The starting design is a nanobody against a ketosteroid isomerase-related protein from Alphaproteobacteria. All structures and binding outcomes described here are computed predictions, not measurements.

Target sequence: MTIHEIARAFTAACAEGRDADAQAFWADDVVSVEAMSGPMARAEGREALLAKARWWHENHEIHGVTVEGPWPNGDQFAVKFWMDVTPKGAARMQMDEIGLYTVRDGRIVEERFFYVTE

Starting nanobody: QVQLVESGGGSVQPGGSLRLSCVVSGYISSVSAIGWFRQVPGKGLEWVSGIVLEDGTTYYADSVKGRFTISQDNAKNTVYLQMNSLKPEDTAMYYCAAYLKKTGGYGLPAYWGKGTQVTVSS

Residues are numbered sequentially along each chain, not by an antibody scheme. The binder's framework residues F37, L45, Y95 and W112 cover the target's S37–M40 loop and helix residue W55. Binder A33, W47, V52, Y59 and Y99 gather around the target's P87–A90 stretch. In CDR3, Y106, G107 and L108 meet the surface around target M36, W56 and H60, while L100 and Y111 reach target T117. Each design below edits the best one so far, the incumbent.

## Y111K

Binder Y111 rests against target T117 and hydrogen-bonds to its backbone. What does Y111K do?

Predicted binding is improved, and this design becomes the incumbent. Lysine keeps both contacts and adds a salt bridge to target E118, the likely source of the gain.

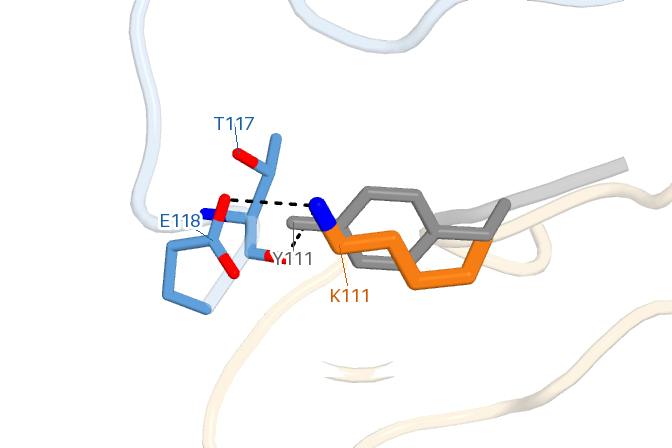
Y111K beside target T117 and E118, with the old side chain gray, the new one orange and target residues blue. Each close-up shows one of several predicted models, with close polar atoms joined by dashes; the description keeps to bonds found in a majority of the models.

## P109Q and A110L

Binder P109 and A110 both graze target M36, and A110 also grazes T117. How do P109Q and A110L fare together?

The calculation disfavors the pair. Both new residues make only faint contact, while binder L100 stops packing against target T117 and binder Y106 loses target W56. The loop may have shifted, though neither edit can be singled out.

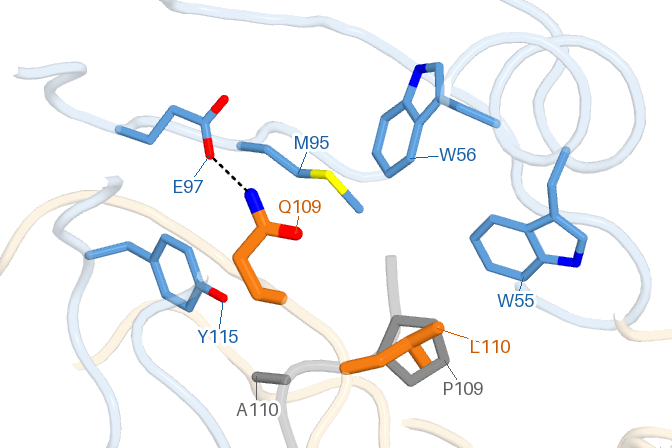
P109Q and A110L near target W55, W56 and Y115, with the old binder laid onto the new pose.

## G105I

In CDR3, G105 lightly brushes target E34, E97 and Y115. What follows from G105I?

Predicted binding is sharply reduced. The binder can no longer be placed reliably, perhaps because a branched side chain does not fit the loop's shape here.

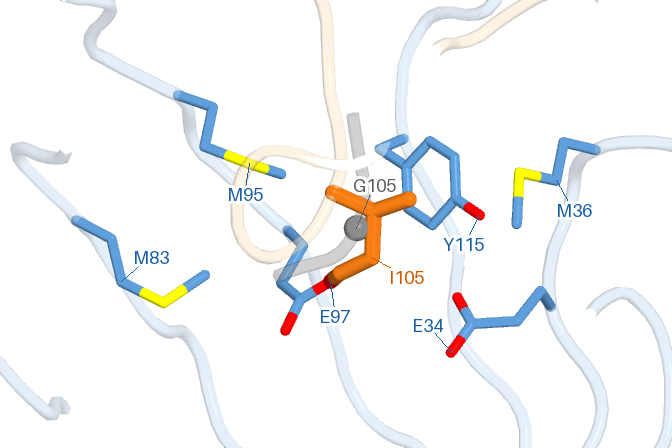
G105I among target E34, M95, E97 and Y115.

## L100F and L108F

Binder L100 lies against target T117 and E118, and binder L108 against target M36, M40 and W55. What happens with L100F and L108F?

The modelled interaction gets weaker. Both phenylalanines keep those partners, and F108 adds target E34 and K52, so the contacts do not explain the decline.

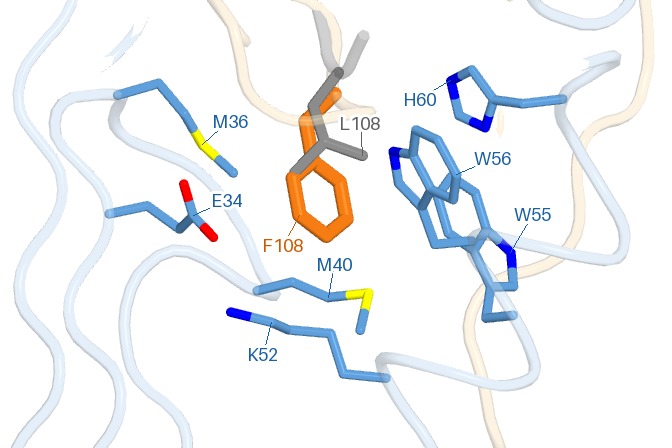
L108F among target E34, M36, M40, K52 and W55.

## D55S and T57S

Neither D55 nor T57 in CDR2 has a lasting contact with the target. How does the calculation treat D55S with T57S?

It favors them, and both edits join the incumbent. The serines make no steady contact either, but binder Y106 gains packing and a backbone hydrogen bond with target E97, and binder L108 reaches target E34. The effect appears indirect, and its cause is unclear.

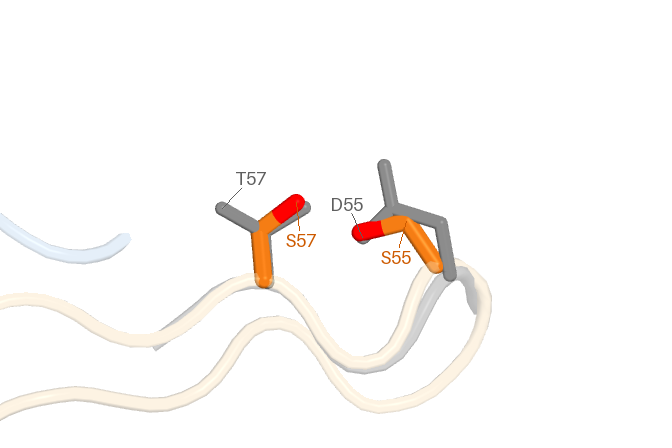
D55S and T57S, with no target residue close enough to draw.

## K111N

Binder K111 forms a salt bridge with target E118 and a hydrogen bond to the T117 backbone. What is the effect of K111N?

The modelled interface deteriorates. Asparagine only skims target T117, probably because it lacks the reach and charge to hold lysine's contacts.

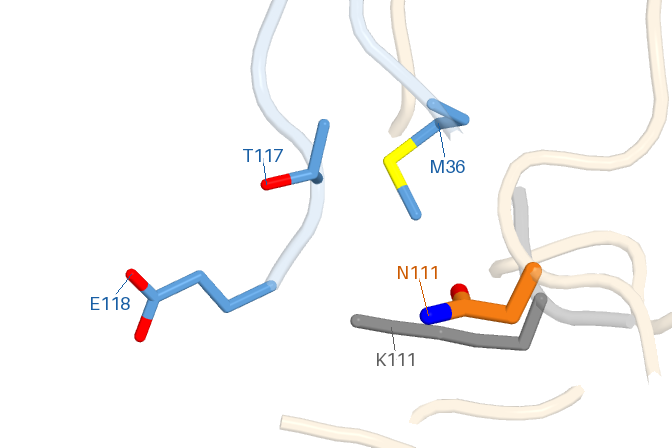
K111N near target M36, T117 and E118.

## G105Y

Binder G105 now sits in faint contact with target M95, E97 and Y115. Where does G105Y lead?

Predicted binding is reduced. The tyrosine leans on target Y115, but binder T103 loses its hydrogen bond to the backbone of target V116, suggesting that the ring disturbs the loop.

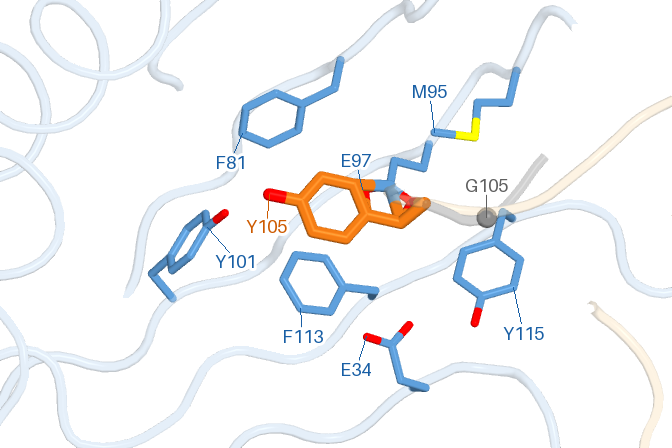
G105Y near target M95, E97, F113 and Y115.

## A33V and G107P

In CDR1, A33 sits against target A90, while binder G107 makes a backbone hydrogen bond to target H60. What comes of A33V with G107P?

The pair is strongly disfavored, and no dependable binding arrangement emerges. Valine could crowd the target loop, and proline restricts the backbone and removes its amide hydrogen. Either or both may be responsible.

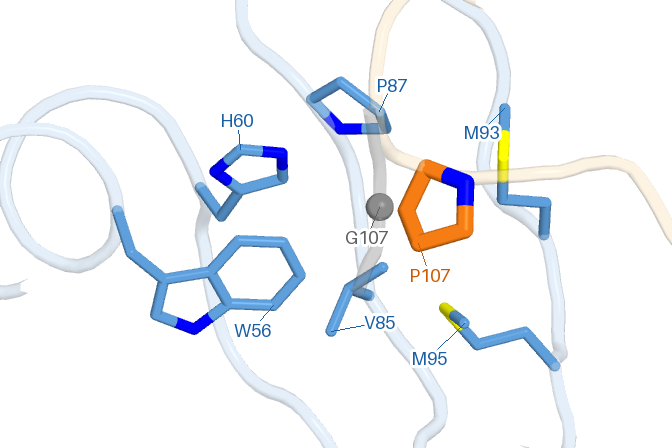
G107P near target W56, H60, V85 and P87.

## G105N

Binder G105 makes only glancing contact with target M95, E97 and Y115. How does G105N compare?

The modelled interaction weakens, although asparagine settles against target Y115. The contacts give no clear cause, but the loop may need glycine's backbone freedom.

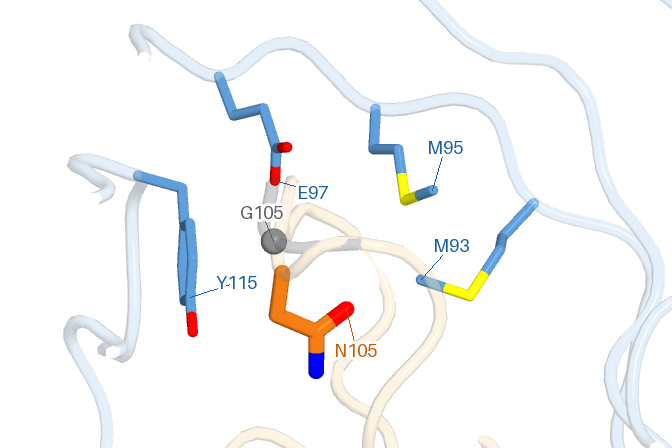
G105N beside target M93, M95, E97 and Y115.

## S57T and K111Y

Binder S57 has no regular target partner, whereas K111 engages target T117 and E118. What if S57T and K111Y restore the starting residues?

This design is disfavored. T57 has no steady contact, and Y111 rests on target T117 without lysine's hydrogen bond or salt bridge. Binder L100 also loses target E118. The earlier single edits at 111 make lysine's removal the likelier cause.

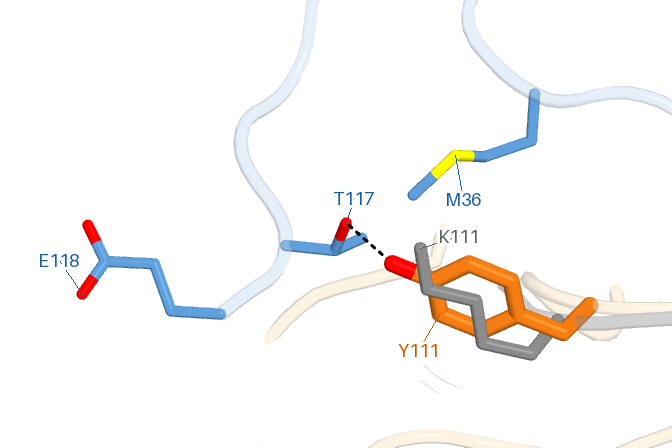
K111Y near target M36, T117 and E118.

## G105R

Acidic target E97, along with M95 and Y115, lies just within reach of binder G105. What does G105R bring?

Predicted binding falls. Arginine merely brushes target M93–D96 and forms no salt bridge. Hydrogen bonds from binder T103 to target V116 and binder Y106 to target W56 disappear, again suggesting a displaced loop.

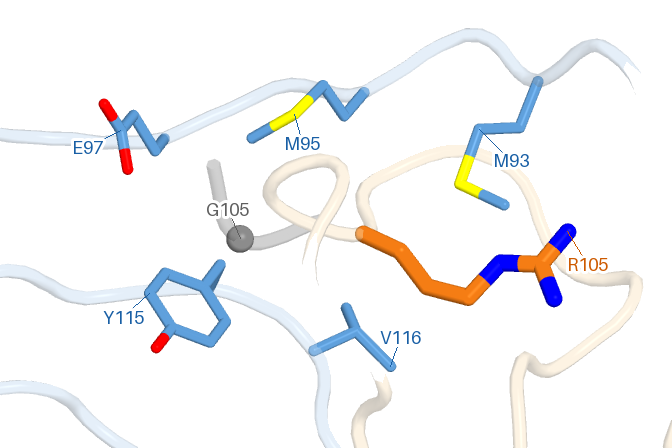
G105R near target M93, M95, E97 and V116.

## G107Y

Binder G107 holds target H60 through a backbone hydrogen bond. How does the interface respond to G107Y?

The modelled interface deteriorates severely, leaving no trustworthy placement of the binder. A backbone this close to the target probably leaves no room for a ring.

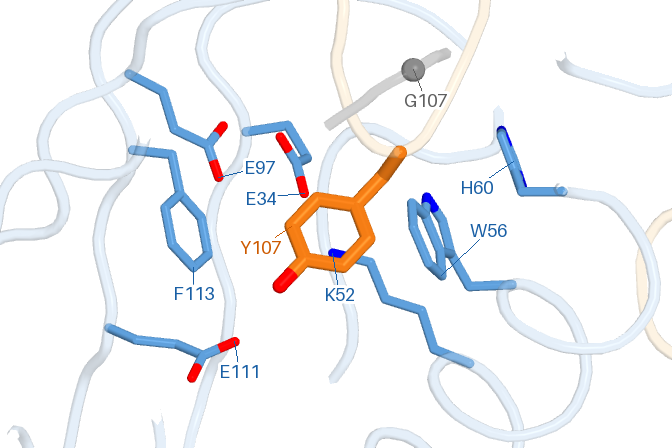
G107Y laid onto the earlier design's pose, near target E34, W56, H60 and E97.

## G104L

Binder G104 skims target M95, D96, Y115 and V116. What changes with G104L?

The calculation disfavors it. Leucine gains no firm packing, and binder T103 loses its hydrogen bond to target V116. The added bulk seems to unsettle the loop for little return.

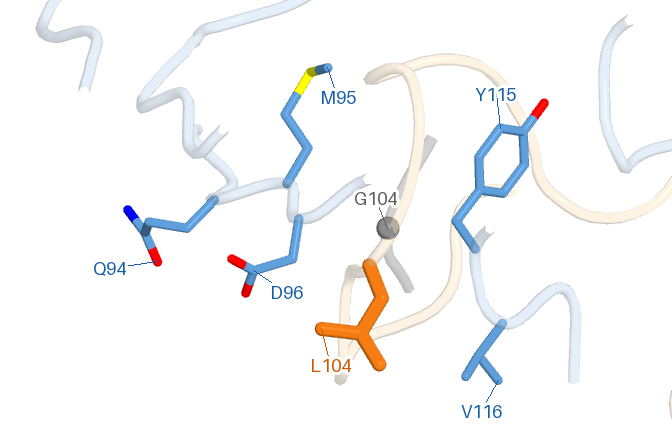
G104L beside target M95, D96, Y115 and V116.

## L100H

In the incumbent, binder L100 presses against target E118. Which way does L100H move the prediction?

The modelled interaction becomes weaker. Histidine only grazes target T117, binder K111 loses its hydrogen bond there, and binder Y106 loses target E97. Leucine may help seat the surrounding loop.

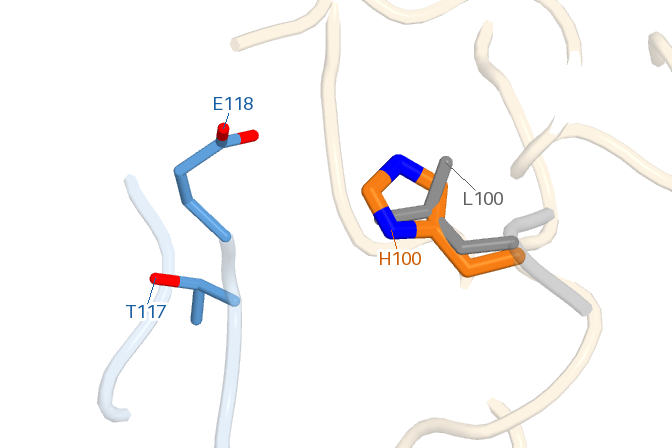
L100H beside target T117 and E118.

## Y106G

Binder Y106 packs against target W56 and E97 and makes backbone hydrogen bonds to both. What results from Y106G?

Predicted binding is greatly improved, making this design the incumbent. Glycine gives up the packing but keeps both hydrogen bonds, and binder Y99 gains contact with target M93. The backbone apparently does the useful work, and the ring may have hindered its fit.

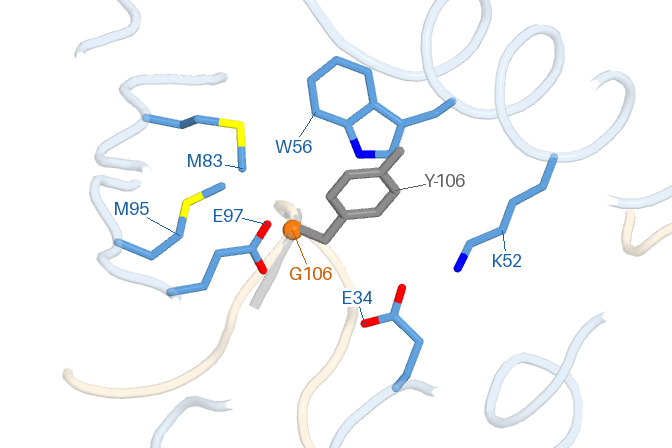
Y106G among target E34, W56, M95 and E97.

## A33R

Binder A33 nestles against target A90. How does A33R fare?

The modelled interaction gets much weaker, with no reliable position for the binder. Long, charged arginine probably cannot fit where two alanines meet.

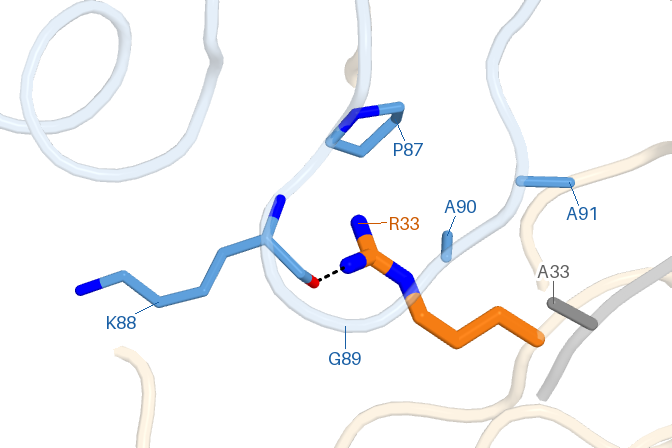
A33R beside target P87, K88, G89, A90 and A91.

## The best design and what the target wants

The best design carries D55S, T57S, Y106G and Y111K. Its predicted binding is far better than the start's, and its interface is modelled with confidence.

Final nanobody: QVQLVESGGGSVQPGGSLRLSCVVSGYISSVSAIGWFRQVPGKGLEWVSGIVLESGSTYYADSVKGRFTISQDNAKNTVYLQMNSLKPEDTAMYYCAAYLKKTGGGGLPAKWGKGTQVTVSS

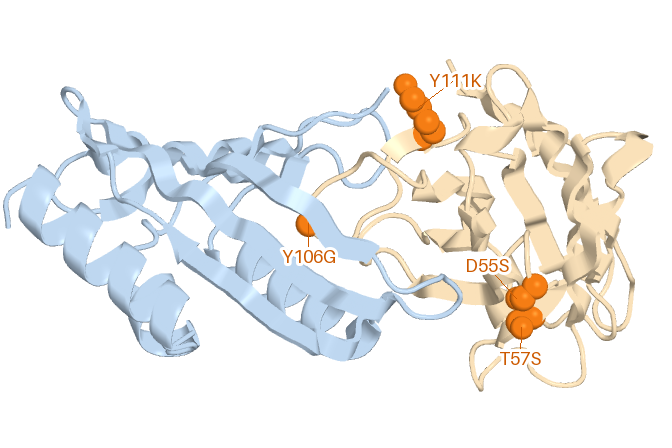
The final complex, with the target pale blue, the binder pale orange and side chains that differ from the start as orange spheres.

The predictions favor a CDR3 that meets this target with its backbone, using glycines at 104–107. Binder G104 hydrogen-bonds to target V116, G106 to target W56 and E97, and G107 to target H60. Binder G105 makes little contact, yet every replacement tried is disfavored.

Around that stretch, the favored design keeps hydrophobic and aromatic packing. Binder F37, L45, Y95, L108 and W112 cover the target's M36–M40 loop and W55, while binder A33, W47, V52, Y59 and Y99 enclose target P87–A90. Of these, only 33 and 108 are tested.

At target T117 and E118, the predictions prefer leucine at binder 100 and lysine at 111, although the final model retains lysine's hydrogen bond without the salt bridge. Serines at binder 55 and 57 are favored as a pair, apparently indirectly.

The calculation argues most strongly against arginine at binder 33, isoleucine at 105, tyrosine at 107, and A33V combined with G107P. It also disfavors the paired enlargements at 100 and 108 and at 109 and 110. Against this target, room for the backbone to fit appears to matter more than added side-chain contact.